Side-chain swaps in a minibinder against a Halomonas LysR-type protein

The target is an HTH lysR-type domain-containing protein from Halomonas.

Target sequence: MSRIPFPPLNTLRAFEAAARLGSFASAAQELSLTPAAVSHRIKELEGRLDIALFVRLPRGVLLTESGRRYYGRLSNVFTQIEQATKELRQQGVDGPLTLSAPHSFIH

Starting binder sequence: EEEDEDEDEEEDELFLKALGFYLKRAAEEQGKLNDDDLRQVRRGIKILKKDKKLFDKMYNHIKKHDSKETFEYFKKLIKQ

Here is the predicted structure of the unmutated complex.
């Protein structure tokens, strides 16, 4: 069974970062891209969906209602990926006991 | 007619709808916006303070199409 097609992951990453950070410049810094590259990837995403996700004005950007809803779903997905990666790295460094003694706990 | 003006008008309309959405949520939920939504409201207001033409469009849009509560909330925000 083939997987259901979805937008290119790089466009989703660019959108999620820009939505979370509130600017294309900040997203570009996080992703090691230029702001123009971030904007282009998000325009590609919008074109594939035929839905505007950002308002673009000379003085800044604003998330549309559709963009807000999509960001809410994608934010959870990328948070889970990040958490899984961190857990894997922590197991590789100290093994299973690292997660039982976080810095902020008394124990 | 003119391509650049048409694109600007379309983007302005997207802005009015997007910020209007956030302001309506804030008024209806009595300030129960999460941090992400509050950030969008503040960003939208900051854009308005730097663009008089867009500000006038937004003011007229809310006054014409939105509830009294939403309009009063908007007026409170632009005074900050």
């Amino acid at each position: 069974m083939s997987r259901i097609p979805f937008p290119p992951l790089n466009t989703l990453r660019a959108f999620e970062a820009a939505a979370r950070l509130g600017s294309f410049a900040s997203a570009a810094q996080e992703l090691s891209l230029t702001p123009a590259a971030v904007s282009h990837r998000i325009k590609e995403l919008e074109g594939r969906l035929d839905i505007a996700l950002f308002v673009r004005l000379p003085r800044g950007v604003l998330l549309t209602e559709s963009g807000r809803r999509y960001y809410g779903r994608l934010s959870n997905v990328f948070t889970q990926i990040e958490q899984a990666t961190k857990e894997l790295r922590q197991q590789g460094v100290d093994g299973p006991l690292t997660l039982s003694a976080p810095h902020s706990f008394i124990h | 007619e003119e391509e650049d003006e048409d694109e600007d008008e379309e983007e302005d309309e997207l802005f009015l709808k997007a910020l209007g959405f956030y302001l309506k949520r804030a008024a209806e939920e009595q300030g129960k916006l999460n941090d992400d939504d509050l950030r969008q409201v503040r960003r939208g207001i900051k854009i308005l303070k730097k663009d008089k033409k867009l500000f006038d469009k937004m003011y007229n849009h809310i006054k014409k199409h939105d509830s009294k509560e939403t309009f009063e909330y908007f007026k409170k925000l632009i005074k900050q």

All structures and effects described here come from computational prediction, not measurement, and real binding may differ.

1. The first step applies Asp37→Glu/Gln40→Tyr/Lys50→Gly/Phe55→Arg to the starting binder, our initial incumbent. Asp37 forms a salt bridge with the target's Arg68, Gln40 touches its Leu62 and Leu63, Lys50 rests on its Arg59, and Phe55 has no steady partner. Introducing these swaps sharply lowers predicted affinity. No reliable bound arrangement emerges, so the cause cannot be traced to one swap.

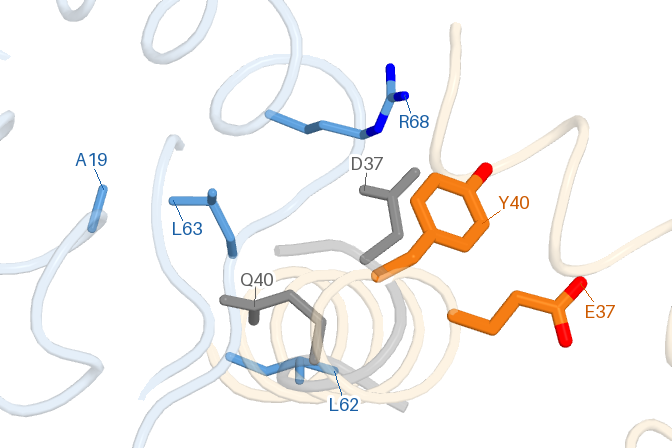
Gln40→Tyr/Asp37→Glu overlaid on the earlier pose near target Leu62, Leu63 and Arg68, with old side chains gray, new ones orange and target residues blue. These views use one predicted model apiece and draw its polar contacts as dashes; the text counts only contacts that most of the models share.

2. Next comes Arg25→Trp/Lys50→Trp. Binder Arg25 lies near the like-charged target Arg68, and Lys50 lies against target Arg59. This form is predicted to perform far worse than the incumbent. Its placement on the target becomes uncertain; bulky, rigid rings may fit poorly where flexible chains sat.

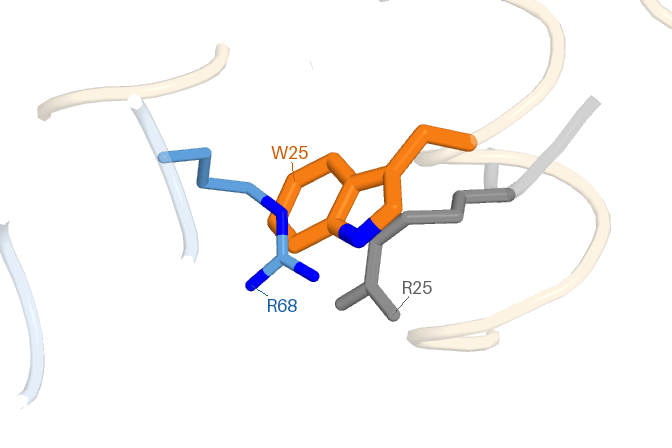
Arg25→Trp beside target Arg68.

3. Consider Asp36→Leu/Gln40→Leu/Lys50→Gln. Asp36 grazes the target's Tyr71, Gln40 touches its Leu62 and hydrogen-bonds to its Leu63 backbone, and Lys50 meets its Arg59. The combination is predicted to benefit binding and becomes the incumbent. Leu36 now packs on target Tyr71, and Leu40 on target Leu62, Leu63 and Arg68. Gln50 stays against target Arg59, adding a hydrogen bond through its own backbone, while binder Tyr22 gains contacts with target Leu62 and Thr64. Better nonpolar packing and less positive charge beside an arginine are both plausible reasons.

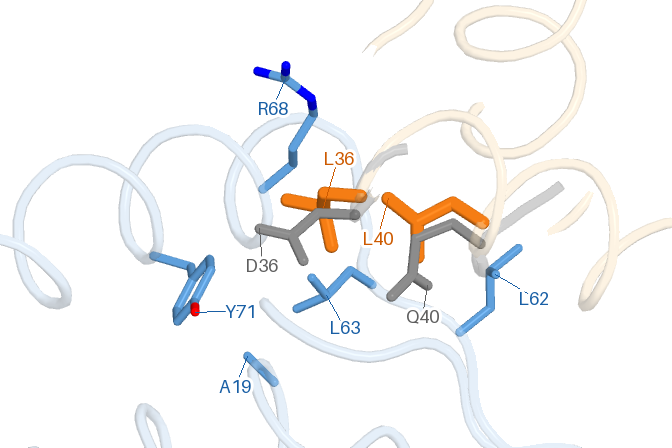
Gln40→Leu/Asp36→Leu with target Leu62, Leu63, Arg68 and Tyr71.

4. This step tries Glu11→Gln/Phe21→Lys/Lys24→Arg/Arg43→Asn. Glu11 lies along target Val55, Arg56 and Leu57, hydrogen-bonding to the Arg56 backbone. Phe21 touches target Glu65, Arg43 meets target Gly22 and Leu62, and Lys24 has no lasting contact. The change does not appreciably alter modelled binding, and the incumbent stays. Gln11 keeps the hydrogen bond but loses the packing, and Asn43 bonds to the backbone of target Val61. Lys21 still touches target Glu65, which gains a salt bridge from binder Arg25 and a backbone bond from binder Tyr22. Gains and losses may cancel.

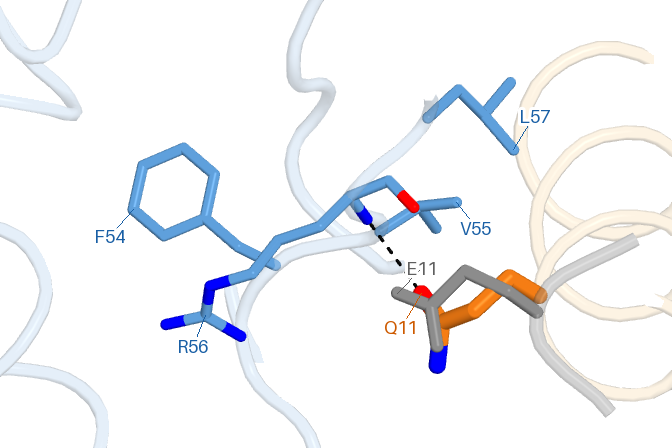
Glu11→Gln beside target Val55, Arg56 and Leu57.

5. In Asn34→Asp/Asp37→Glu/Gln50→Gly, Asn34 starts at the fringe of target Arg68, Asp37 pairs with that arginine, and Gln50 leans on target Arg59. The variant is expected to bind less strongly than the incumbent. Both Asp34 and Glu37 form salt bridges with target Arg68, but Gly50 keeps only its backbone hydrogen bond. Lost packing and glycine's tendency to loosen helices may outweigh the extra charge pairing.

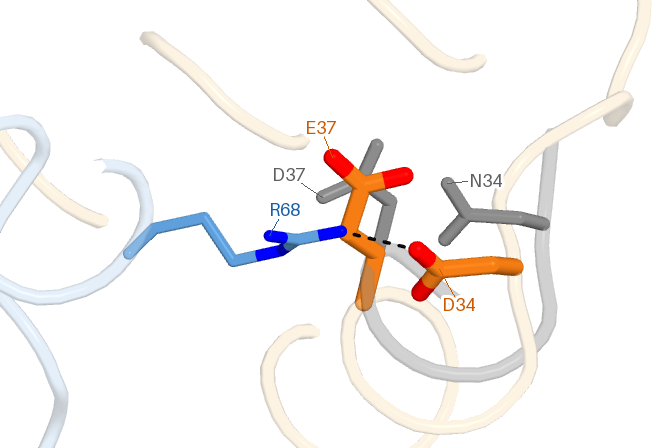
Asp37→Glu/Asn34→Asp around target Arg68.

6. Asp12→Val/Asp35→Pro/His61→Tyr alters binder residues that mostly stay clear of the target, with only Asp12 brushing its Leu57. The set hardly moves predicted binding, so the incumbent stands. Binder Arg39 gains hydrogen bonds to the backbone of target Ala19 and Arg20, but the new side chains add no firm contact, which probably explains the tie.

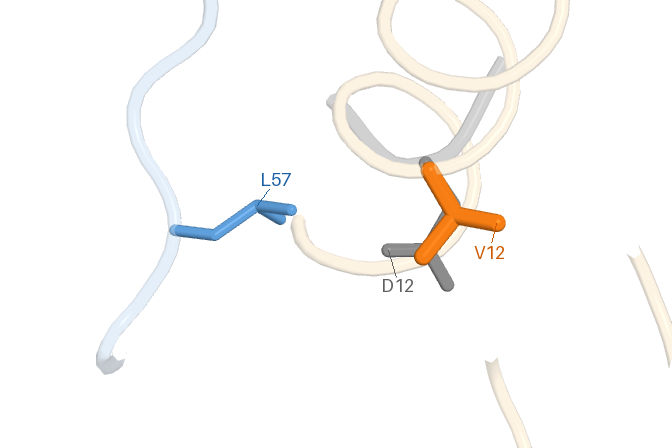
Asp12→Val near target Leu57.

7. Asp6→Glu/Glu7→Val edits the acidic start of the binder's first helix, where neither residue steadily touches the target. Introducing the pair keeps predicted affinity about where it was, and it is not adopted. Both replacements also stay off the interface, so they likely have little to act on.

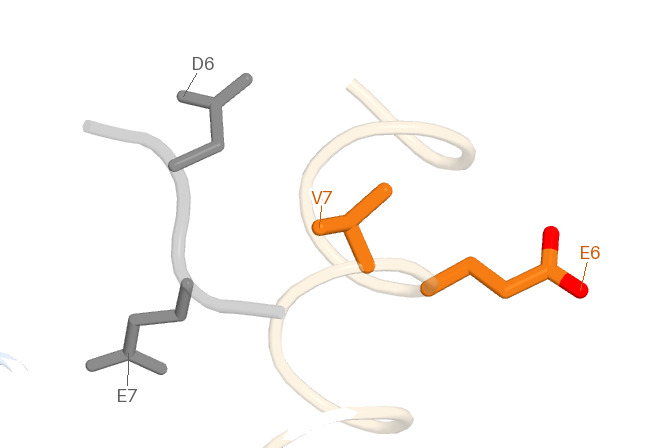
Asp6→Glu/Glu7→Val, with the old binder overlaid on the new pose and no target residue near enough to draw.

8. Of the residues in Glu7→Val/Phe21→Lys/Asp51→Ser, only Phe21 touches the target, at Glu65. This form performs on a par with the incumbent in the model and is set aside. As in step 4, Lys21 is accompanied by new bonds from binder Tyr22 and Arg25 to target Glu65. Meanwhile, binder Phe15 leaves target Val55 and binder Leu40 leaves target Leu62, perhaps offsetting the gain.

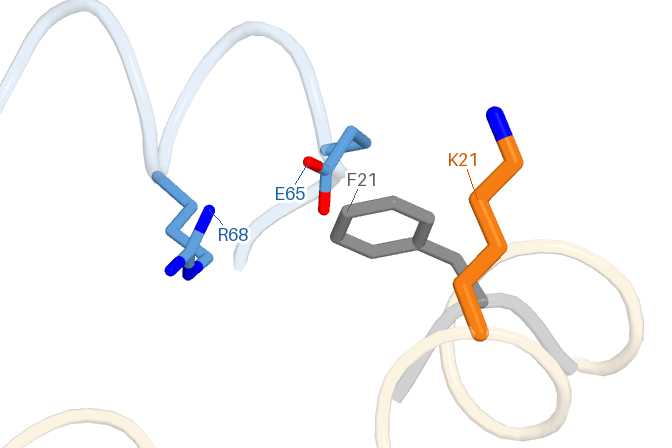
Phe21→Lys with target Glu65 and Arg68.

9. Now take Phe21→Leu/Arg39→Ile/Gln50→Glu. Phe21 rests on the target's Glu65, Arg39 skims its Arg20, and Gln50 contacts its Arg59. These swaps are predicted to be highly detrimental to binding. The model finds no dependable pose, so the cause is unclear, but placing an acid near target Arg59 evidently does not guarantee a gain.

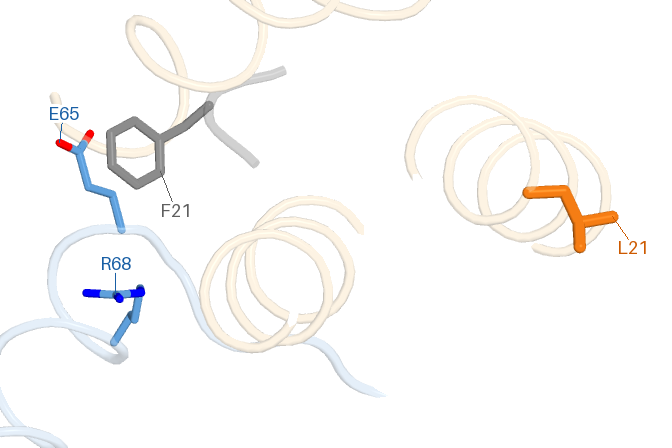
Phe21→Leu overlaid on the earlier pose, near target Glu65 and Arg68.

10. Leu14→Ile/Asp37→Ser changes the binder leucine that covers target Val55 and the aspartate that pairs with target Arg68. Swapped into the incumbent, it severely impairs modelled binding. Ile14 still reaches target Val55, but Ser37 holds no steady contact, and binder Glu11 loses its packing on target Arg56 and Leu57. The missing salt bridge is the natural suspect, though isoleucine's different branching could also disturb the first helix.

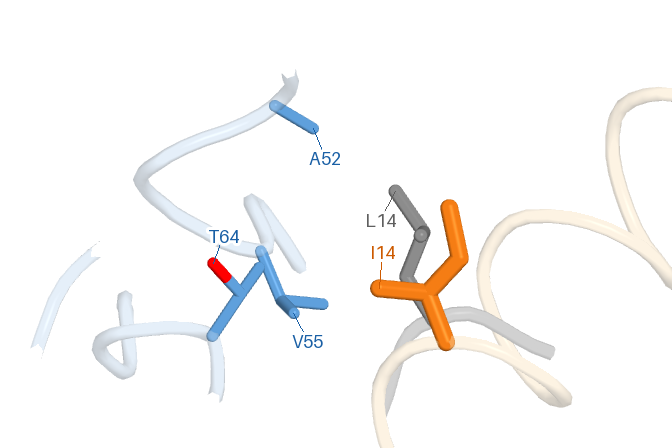
Leu14→Ile with target Ala52, Val55 and Thr64.

11. With Glu1→Ser/Asp12→Val, the old residues are peripheral: Glu1 has no stable partner and Asp12 only brushes target Leu57. The variant is predicted to bind more strongly and takes over as incumbent. Neither new residue steadily touches the target, so contacts do not explain the gain. Val12 also appeared in the tie at step 6, which cautions against crediting it alone.

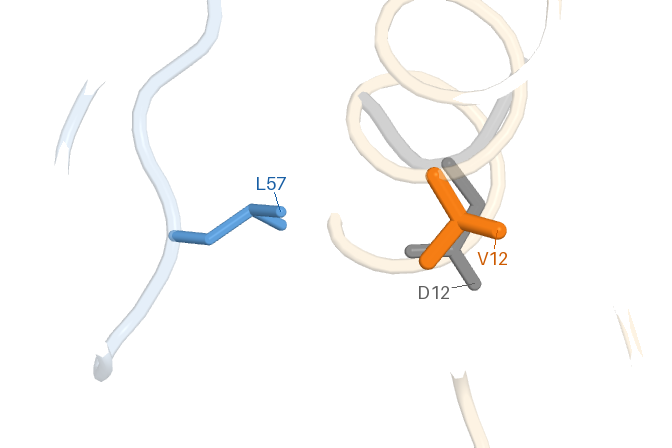
Asp12→Val and target Leu57.

12. Phe21→Ile/Arg25→Asn replaces the binder ring on target Glu65 and the positive charge near target Arg68. The pair greatly impairs predicted binding, and no trustworthy pose remains. Removing a repulsion might seem helpful, but isoleucine and asparagine both suit helices less well than the residues they replace, and may unsettle this stretch.

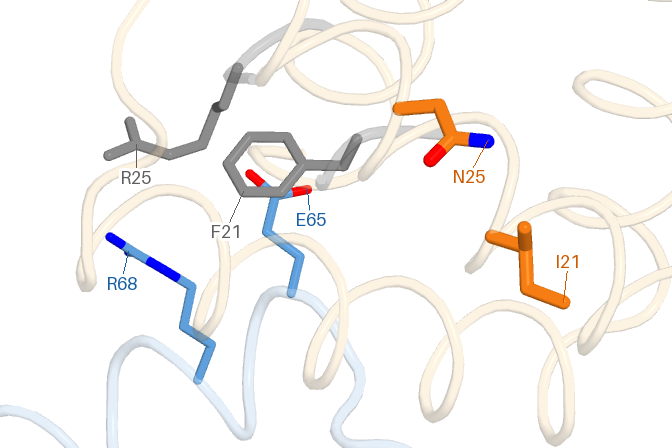
Phe21→Ile/Arg25→Asn overlaid on the earlier pose, beside target Glu65 and Arg68.

13. Leu36→Gln/Arg43→Ile/Gly44→Leu/Ile47→Asp runs along the binder's second helix. Leu36 covers the target's Tyr71, Arg43 bonds to its Gly22 and Val61 backbones, Gly44 grazes its Leu62, and Ile47 sits on its Arg59 and Gly60. Introducing the set lowers expected affinity drastically, leaving the binder without a convincing placement. Likely contributors are polar groups at nonpolar contacts, lost hydrogen bonds and crowding at position 44.

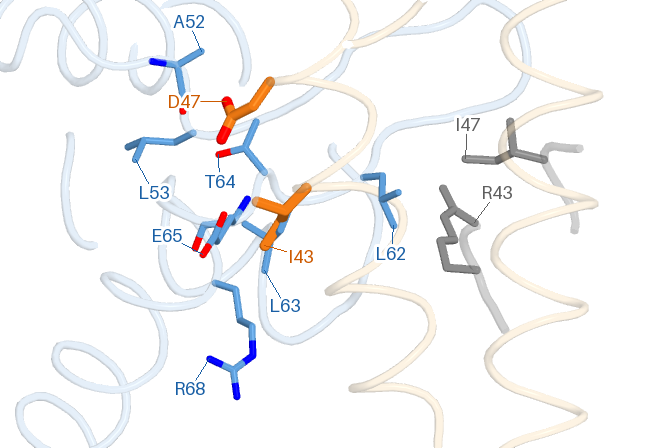
Arg43→Ile/Ile47→Asp overlaid on the earlier pose, with target residues including Leu62, Leu63 and Thr64.

14. The next set is Leu19→Glu/Arg25→His/Asp37→Tyr/Leu40→Met. Leu19 lightly touches target Leu62, Arg25 and Asp37 both adjoin target Arg68, and Leu40 spans target Leu62, Leu63 and Arg68. This form is computed to perform far worse than the incumbent. Glu19 remains marginal, His25 has no steady partner, and Met40 no longer reaches target Arg68. Tyr37 packs against that arginine but cannot form a salt bridge. As in step 10, losing the charge pair may be costly.

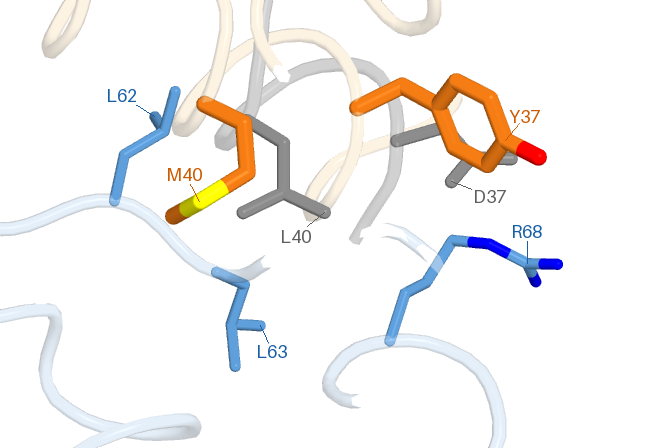
Leu40→Met/Asp37→Tyr with target Leu62, Leu63 and Arg68.

15. In Phe21→Lys/Asp35→Pro/Arg39→Thr/Phe71→Leu, Phe21 touches target Glu65 and Arg39 bonds to the backbone of target Arg20, while binder Asp35 and Phe71 lack steady partners. The set is predicted to be beneficial and becomes the incumbent. Lys21 stays on target Glu65, and the bonds from binder Tyr22 and Arg25 to that residue return. Binder Leu36 adds packing on target Arg68, while Thr39 lets go of the target and binder Arg43 sheds some contacts. The network around target Glu65 may help, but it also appeared in the ties at steps 4 and 8, so the accompanying swaps probably matter.

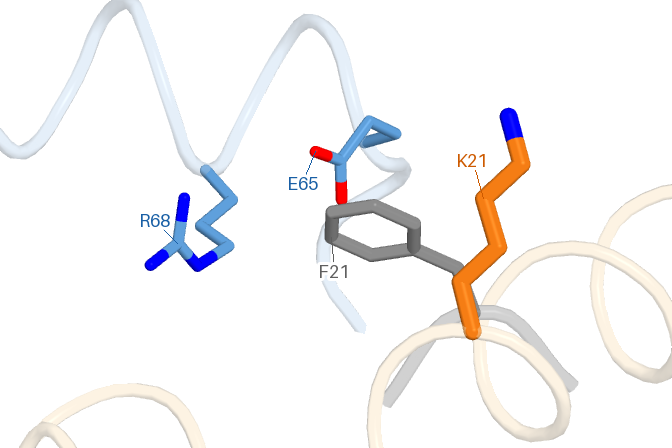
Phe21→Lys next to target Glu65 and Arg68.

16. Glu11→Leu/Val12→Asn/Ala18→Arg returns to the binder's first helix. Glu11 packs on target Val55 and Arg56 and bonds to the latter's backbone, Val12 grazes target Leu57, and Ala18 just reaches target Leu63, Thr64 and Glu65. The change heavily impairs predicted binding, with no credible pose. Leucine's side chain cannot make the hydrogen bond, and arginine may be too large for alanine's place.

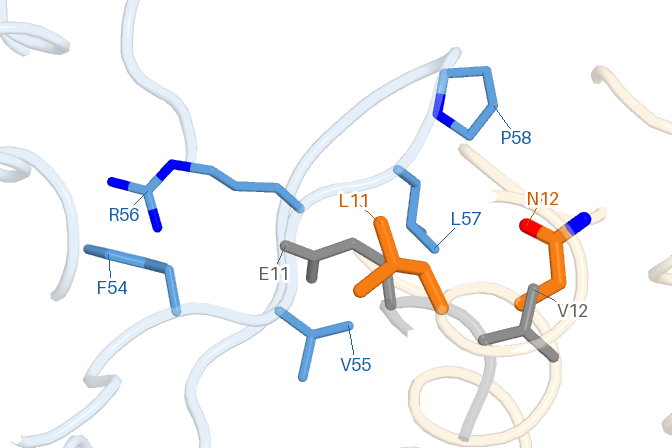
Glu11→Leu/Val12→Asn along target residues Phe54 to Pro58.

17. Glu2→Asp/Ile62→Val shortens two binder side chains that make no lasting target contact. The variant is expected to bind about as strongly as the incumbent, which is retained. The replacements are conservative and also stay off the interface, a likely reason for the tie.

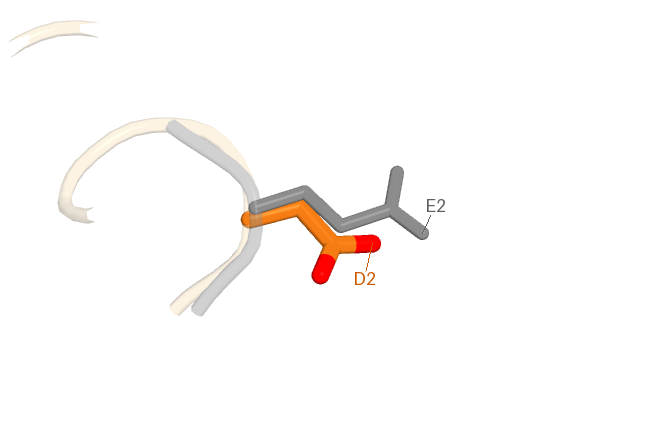
Glu2→Asp, with no target residue close enough to show.

18. Consider Tyr22→Asp/Gly44→Phe/Gln50→Glu. Tyr22 packs on target Leu62 and Arg68 and hydrogen-bonds to the backbone of target Leu63, Thr64 and Glu65. Gly44 skims target Leu62, and Gln50 rests on target Arg59. The set badly impairs modelled binding, and no pose can be trusted. Aspartate probably lacks the reach and surface to replace tyrosine, although bulk at position 44 and glutamate at position 50 also featured in earlier losses.

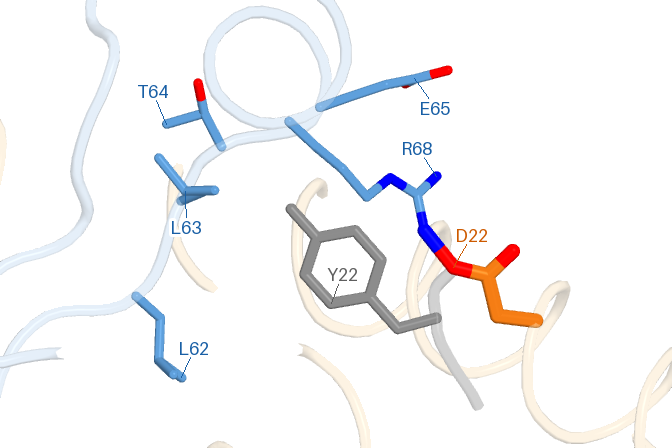
Tyr22→Asp with target Leu62 to Glu65 and Arg68.

19. Glu11→Asn/Tyr22→Trp changes the residues that bond to the target's backbone at Arg56 and along Leu63 to Glu65. Introducing the pair greatly lowers predicted affinity. Asn11 keeps its hydrogen bond but stops packing on target Arg56. Trp22 packs broadly and bonds to target Glu65, yet loses tyrosine's backbone bonds. Binder Leu14 and Phe15 also leave target Val55, and binder Leu36 leaves target Arg68, suggesting that the larger ring or the shorter asparagine shifts the fit.

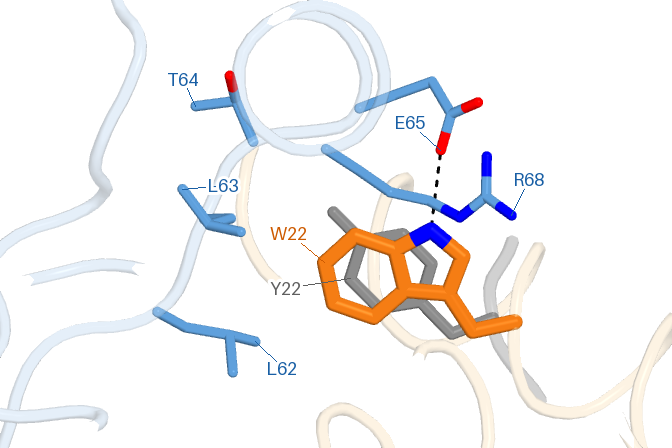
Tyr22→Trp with target Leu62 to Glu65 and Arg68.

The best design overall is the incumbent from step 15, which accumulates the swaps of steps 3, 11 and 15. It is predicted to bind far better than the starting binder, with a confidently modelled interface.

Final binder sequence: SEEDEDEDEEEVELFLKALGKYLKRAAEEQGKLNPLDLTLVRRGIKILKQDKKLFDKMYNHIKKHDSKETLEYFKKLIKQ

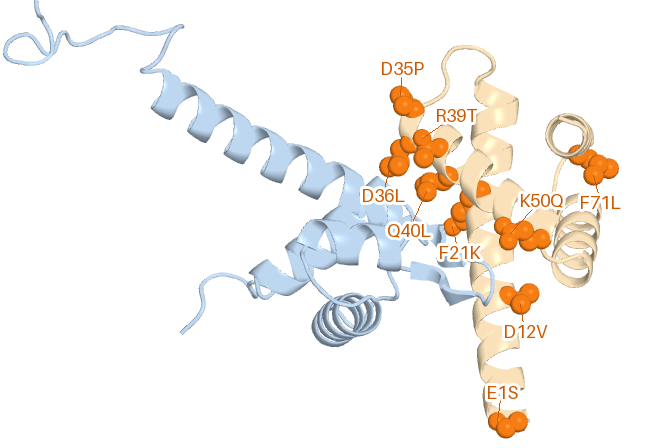
The final complex, with the target pale blue, the binder pale orange and side chains that differ from the start shown as orange spheres.

Because every step combines swaps, preferences at single positions are inferences. The predictions favor a binder that covers the target's nonpolar strand residues while hydrogen-bonding to its exposed backbone. On the first helix, Leu14 and Phe15 cover target Val55, with Phe15 extending to target Leu57 and Leu62. Position 11 appears to suit a long polar side chain, glutamate or glutamine, that bonds to the backbone of target Arg56. Tyr22 combines ring packing with backbone bonds along target Leu63 to Glu65, and the neighboring Lys21 and Arg25 offer positive charge to target Glu65.

On the second helix, the predictions favor leucines at 36 and 40 against target Tyr71, Arg68, Leu62 and Leu63, and aspartate at 37 to pair with target Arg68. Position 43 seems to suit a hydrogen-bond donor, with the final arginine reaching the backbone of target Ala19 and Arg20. Nonpolar Ile47 covers target Arg59 and Gly60, and neutral Gln50 rests on the same arginine.

The predictions argue against removing the charge at binder position 37, replacing Tyr22 or Arg25, adding bulk at 18 or 44, or putting glycine, tryptophan or glutamate at 50. Swaps away from the interface usually make little predicted difference, and extra contacts alone do not ensure a better design.